Designing a nanobody against a HicB-like antitoxin

This site on a bacterial HicB-like antitoxin mixes acidic side chains with aromatic rings. A binder has to cover greasy surface while leaving the nearby charges either a partner or access to water.

Target sequence: MKLFNYTVILEPETDPEFKGYYNASVPALPGCFSYGASRQEALENIKEAILCYLEDLIKHGEAIPPDIIPDVEKVEVALK

Starting nanobody: EVQLVESGGGLVQAGGSLRLSCVASGIRVRFSFMAWYRQPPGNERDWVATIVNDKTVYADSVKGRFTVSRDNAKNTLYLQMNSLEPEDTATYYCWDRGNDIWGQGTLVTVSS

Co-folded model of the target and the binder:
């Protein structure tokens, strides 16, 4: 068994038809997304999506990318 | 590389049925936020239906007539269209929200 750690970004869905939903994305794994009706569900689903993504990389002989931790900054702007 | 390819469009008489397919590569439809849109001739693209996990949502104009489903083993999204009307004539597109990728579309023509 080999453990991998990936940074996940969670964002609430803004579509009113999906109120309470979250989307999850993985900066190190482009195109790896999941969705859930709660934060917990989105996190559980992204783990499964990550596993499938990594299995596909291995199947095709591609390297497993290391984690990417984005820098996050707040900036202030003035609008007249 | 994410690609979506629609198929199954054609000419059908009013009251008829068609099933459209959207075959995906580079993503797993199982985990995706996907939708069907349609573009009537000379008009803007209109939302038809969305599927996320086990939840489906339909535009009022197609409720009860259209059904979205998927086959995870074939990595394919389907749109079953029943009781077709001439106003359903359009090019139908599938869309993957996460990657903001569209298919090339498949034309459905419903004759009276």
């Amino acid at each position: 068994m080999k453990l991998f750690n990936y940074t996940v970004i969670l964002e609430p869905e803004t579509d009113p038809e999906f109120k309470g939903y979250y989307n999850a994305s993985v900066p190190a794994l482009p195109g790896c997304f999941s969705y859930g009706a709660s934060r917990q569900e989105a996190l559980e689903n992204i783990k499964e999506a990550i596993l499938c993504y990594l299995e596909d990389l291995i199947k095709h002989g591609e390297a497993i990318p290391p984690d990417i931790i984005p820098d996050v900054e707040k900036v202030e702007v003035a609008l007249k | 590389e994410v690609q979506l390819v629609e198929s199954g469009g054609g000419l059908v008489q009013a009251g008829g049925s068609l099933r459209l397919s959207c075959v995906a590569s580079g993503i797993r439809v199982r985990f995706s936020f996907m939708a069907w849109y349609r573009q009537p001739p000379g008009n803007e693209r209109d939302w038809v239906a969305t599927i996320v996990n086990d939840k489906t949502v339909y535009a009022d104009s197609v409720k009860g007539r259209f059904t979205v489903s998927r086959d995870n083993a074939k990595n394919t999204l389907y749109l079953q269209m029943n009781s077709l009307e001439p106003e359903d004539t359009a090019t139908y597109y599938c869309w993957d929200r996460g990657n903001d990728i569209w298919g090339q579309g498949t034309l459905v023509t419903v004759s009276s």

All structures and outcomes here are computed from the predicted interface, not measured. Numbering runs sequentially along each chain, without an antibody scheme. Every swap is in the nanobody, and each mutant is compared with the parent sequence, the best design up to that point.

1. Could R30→Y/F31→L weaken the predicted interaction? Unlikely; it should strengthen it, and this mutant becomes the parent sequence. In CDR1, Y30 replaces a salt bridge to target E48 with a hydrogen bond and packing. L31 keeps target E48 and A49, trading C52 for N45. Elsewhere, binder N99 gains target F33, while binder R28 loses its salt bridge to target D56. Closer packing may outweigh the lost charge pairs, but neither swap can be credited alone.

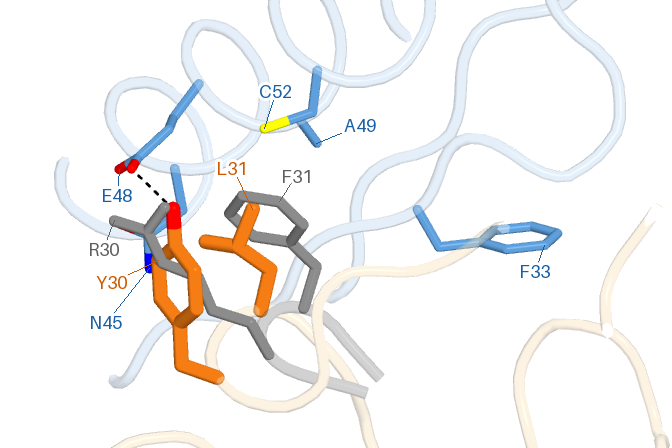
R30→Y/F31→L beside target N45, E48, A49 and C52, with old side chains gray, new ones orange and target residues blue. The close-ups each come from a single predicted structure, whose polar contacts are dashed; some don't hold up in repeat predictions, and the text doesn't count them.

2. How does F33→W compare with the parent sequence in predicted affinity? It outperforms it and is carried forward. This CDR1 residue still lies against target E13, F18 and Y35, though no longer D15, and binder R28 regains its bridge to D56. The broader indole ring probably covers the aromatic patch better.

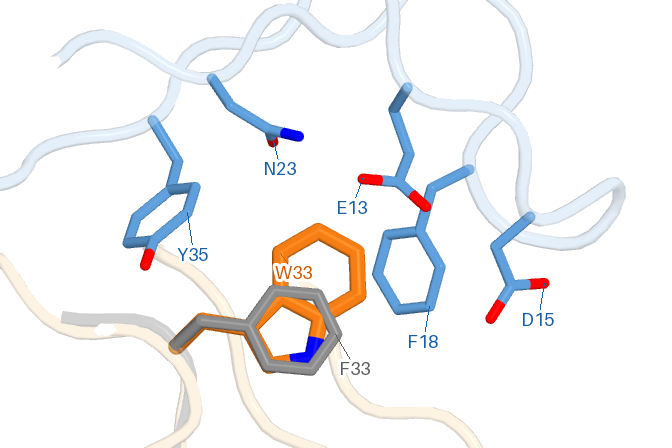
F33→W with target E13, D15, F18 and Y35.

3. What does V57→W/N99→S do to predicted affinity? It reduces it sharply. In the parent sequence, V57 in CDR2 rests on target E17 and F18, and N99 in CDR3 on target F33. The mutant has no reliable placement, so crowding by tryptophan or lost contact from serine remain guesses.

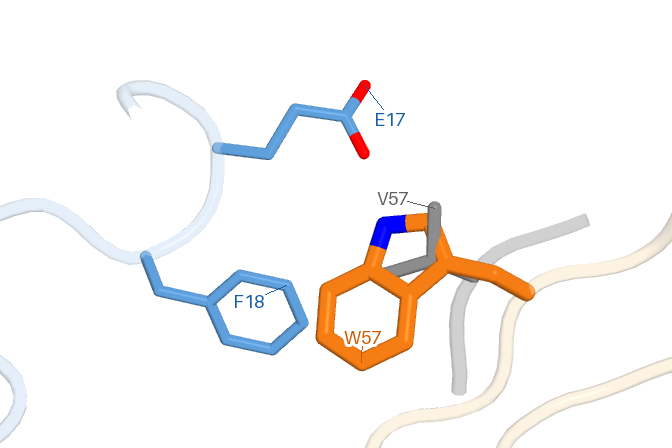
V57→W near target E17 and F18.

4. Does G98→R improve predicted binding? No, it is much worse. This CDR3 glycine only grazes target F33 and Y35. Arginine packs against that phenylalanine, but the bridge from binder R28 to target D56 disappears. A side chain here may shift the binder or strain a loop that needs glycine's flexibility.

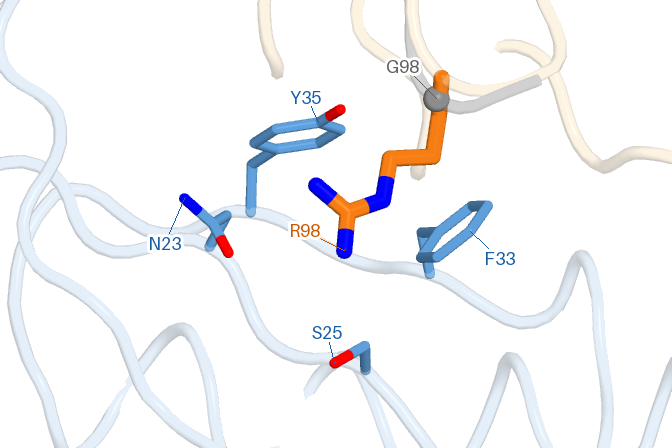
G98→R among target N23, S25, F33 and Y35.

5. Is R28→E/V52→S predicted to be good or bad for binding? Very bad. In CDR1, E28 still touches target C52 but cannot form a salt bridge with the acidic D56. In CDR2, S52 retains target F18 but loses Y21 and Y35, as might be expected when a small polar group replaces a greasy one. Either loss could matter.

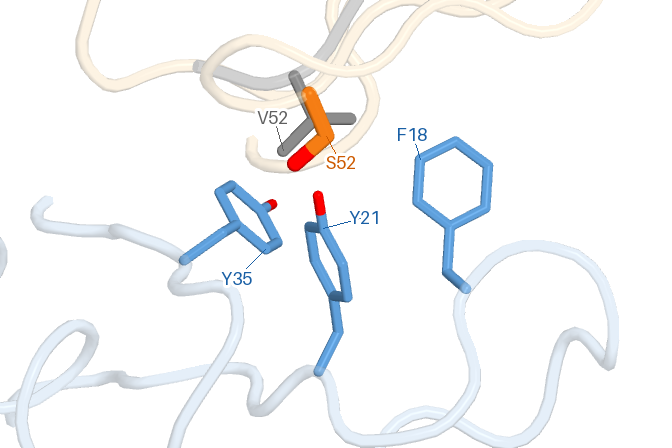
V52→S facing target F18, Y21 and Y35.

6. Might R28→N/G98→S weaken the modelled interaction? Yes, probably by a lot. The shorter N28 gives up target D56 and scarcely reaches C52. S98 adds packing on target F33 and a hydrogen bond to Y35, but these evidently do not offset the cost of shortening one residue, replacing the glycine, or both.

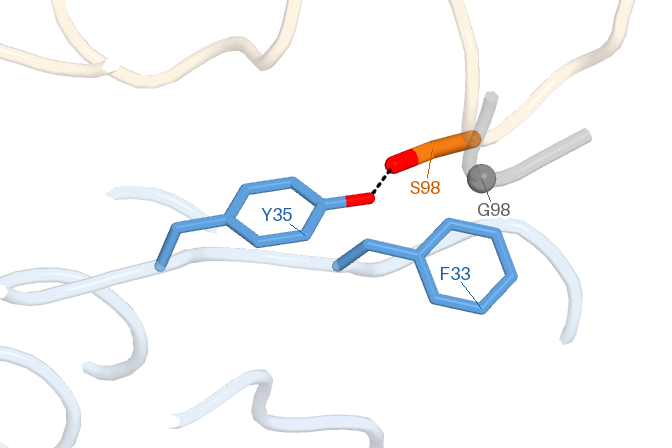
G98→S beside target F33 and Y35.

7. Where does K55→T/G98→W stand in predicted affinity? It falls far short of the parent sequence, with no dependable bound structure. K55 in CDR2 normally hydrogen-bonds to the backbone of target E17 and lies along F18 and Y21. Threonine may lack that reach, and tryptophan may not fit in glycine's place.

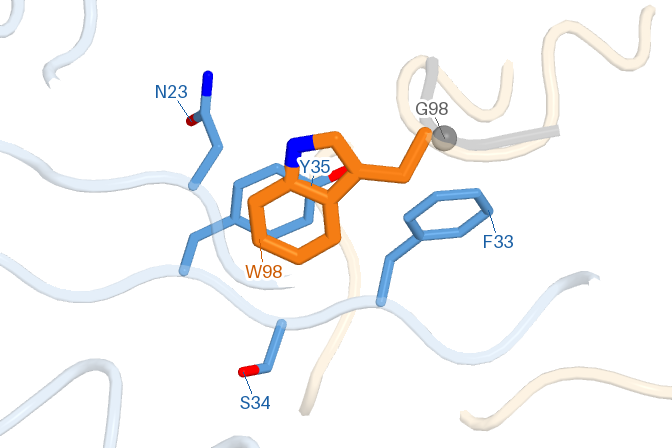
G98→W laid onto the parent sequence's pose, near target N23, F33, S34 and Y35.

8. What effect is V57→E/N99→F expected to have on affinity? It lowers it greatly. E57 keeps valine's contacts with target E17 and F18 but brings a negative charge close to E17, which is probably repulsive. F99 leaves target F33 for G31 and Y53, and its own effect cannot be separated.

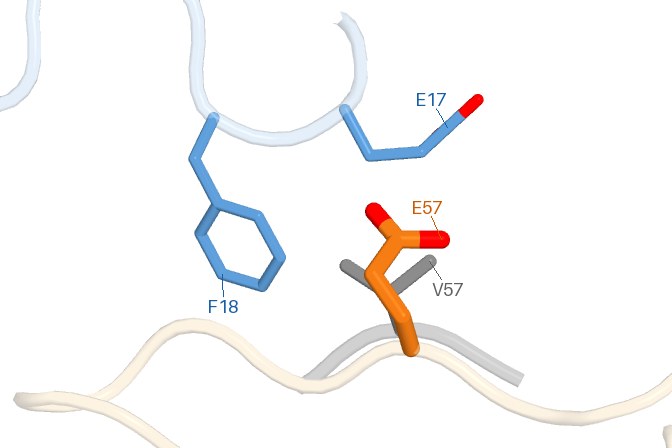
V57→E next to target E17 and F18.

9. Does Y30→L/R97→P make the modelled binder hold more tightly? No, far less tightly, and its position becomes uncertain. Leucine lacks the hydroxyl for a hydrogen bond to target E48. Proline removes the CDR3 salt bridge to target E13 and restricts the backbone. Two polar anchors thus go at once.

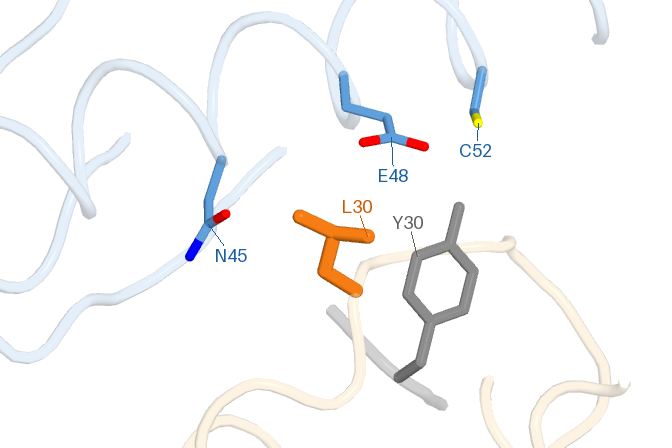
Y30→L near target N45, E48 and C52.

10. Is Y30→L/V52→P good or bad for predicted binding? Decidedly bad. L30 leaves target E48 and just brushes Y35, while P52 keeps valine's three aromatic neighbours. Binder N53 alters its hydrogen bonding to target Y35, binder R97 gains a hydrogen bond to target N23, and binder R28 loses its bridge to D56. Losing E48 is a plausible cause, though proline may also distort CDR2.

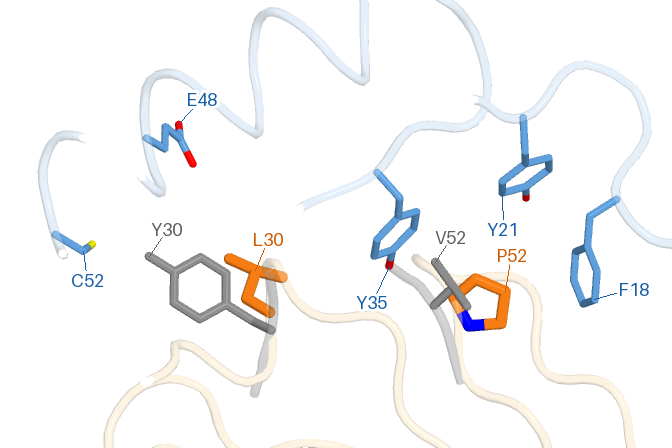
Y30→L/V52→P with target F18, Y21, Y35, E48 and C52.

11. Could L31→H weaken predicted binding? Yes, it likely weakens it severely. Leucine packs against E48 and A49 on a target helix, whereas histidine keeps only A49. A flat, polar ring seems a poor substitute for a branched hydrocarbon here.

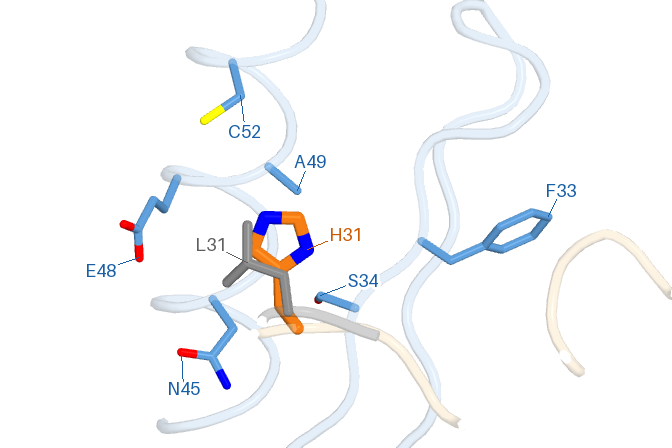
L31→H near target N45, E48, A49 and C52.

12. How does W33→T measure up in predicted affinity? It falls well below the parent sequence, and no trustworthy pose emerges. Threonine is probably too small to span target E13, F18 and Y35, consistent with the earlier gain from enlarging this residue.

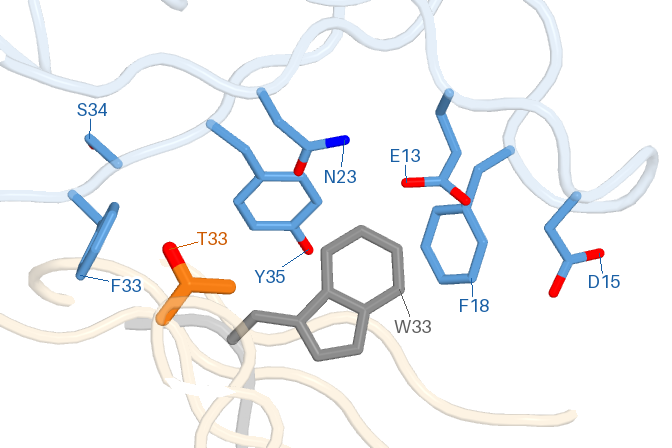
W33→T with target E13, F18 and Y35.

13. What does V57→A/G98→P do to computed affinity? It cuts it substantially. A57 makes only glancing contact with target E17 and F18, which valine covered. P98 packs on target F33 and Y35, but binder N53 loses a hydrogen bond to target E41. Thinner packing or a stiffer CDR3 could be responsible.

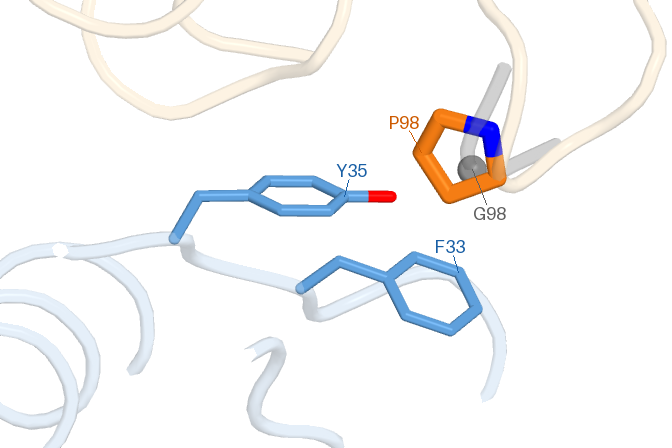
G98→P against target F33 and Y35.

14. Is R97→G expected to bind better? No, much worse, and the complex cannot be placed with confidence. This single swap removes the side chain that pairs with target E13, suggesting that the salt bridge is an important anchor. Glycine may also loosen the loop.

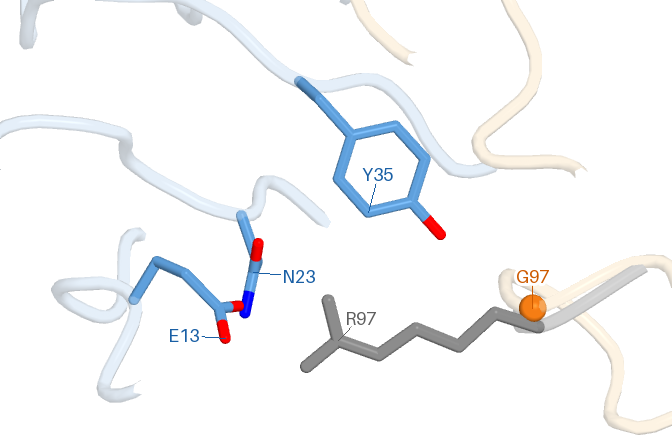
R97→G laid onto the parent sequence's pose, near target E13, N23 and Y35.

15. Is W33→F/G98→A good or bad for modelled binding? Bad, by a wide margin. The smaller ring still meets target E13, F18 and Y35, and A98 packs on target F33. However, binder R28 loses its bridge to target D56, and binder N53 its hydrogen bond to target E41. The first swap undoes an earlier gain, and even a methyl group at 98 may add to the cost.

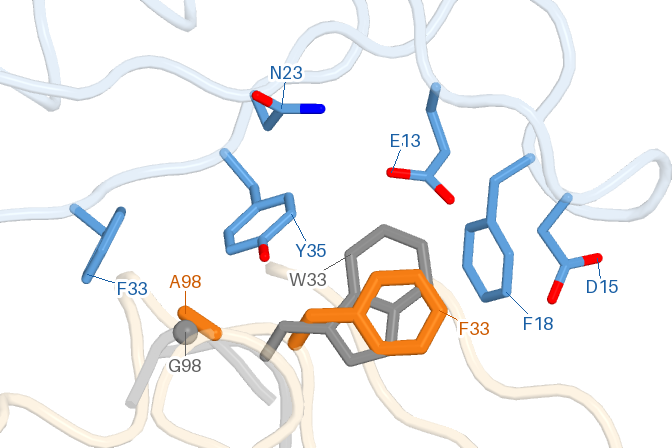
W33→F/G98→A with target E13, F18, F33 and Y35.

16. Could R28→W/M34→L weaken the predicted interaction? Unlikely; it should strengthen it, and both CDR1 swaps are kept. W28 gives up the salt bridge to target D56 but packs along the helix on C52, Y53 and D56. Broad coverage, which glutamate and asparagine lacked, may more than replace the charge pair. Residue 34 has no consistent target contact before or after, although an indirect contribution is possible.

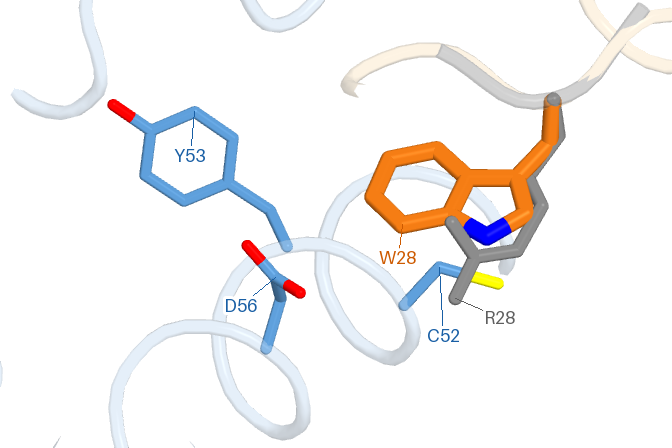
R28→W against target C52, Y53 and D56.

The best design overall carries R28→W/R30→Y/F31→L/F33→W/M34→L. Its interface is confidently modelled, and it is predicted to bind far better than the starting nanobody.

Final sequence: EVQLVESGGGLVQAGGSLRLSCVASGIWVYLSWLAWYRQPPGNERDWVATIVNDKTVYADSVKGRFTVSRDNAKNTLYLQMNSLEPEDTATYYCWDRGNDIWGQGTLVTVSS

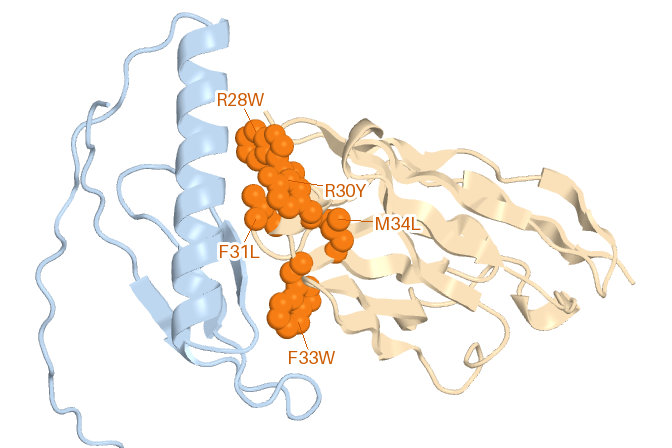
The final complex, with the target pale blue, the binder pale orange and side chains that differ from the start as orange spheres.

The predictions favor a binder whose CDR1 covers the target's helical face with W28 on C52, Y53 and D56, Y30 hydrogen-bonded to E48, and L31 on N45, E48 and A49. The target's aromatic patch suits a large ring at binder position 33, over F18 and Y35, with compact valines at 52 and 57 alongside. Binder R97 supplies the positive charge for target E13, while N53 and K55 hydrogen-bond to the backbone of target Y35 and E17, respectively. Binder 98 is best left as glycine, whose backbone hydrogen-bonds to target Y35 in the final model.

Single swaps argue against threonine at 33, histidine at 31, glycine at 97 and arginine at 98. Paired swaps caution, less directly, against acids near target E17 or D56, leucine at 30, and other replacements for G98.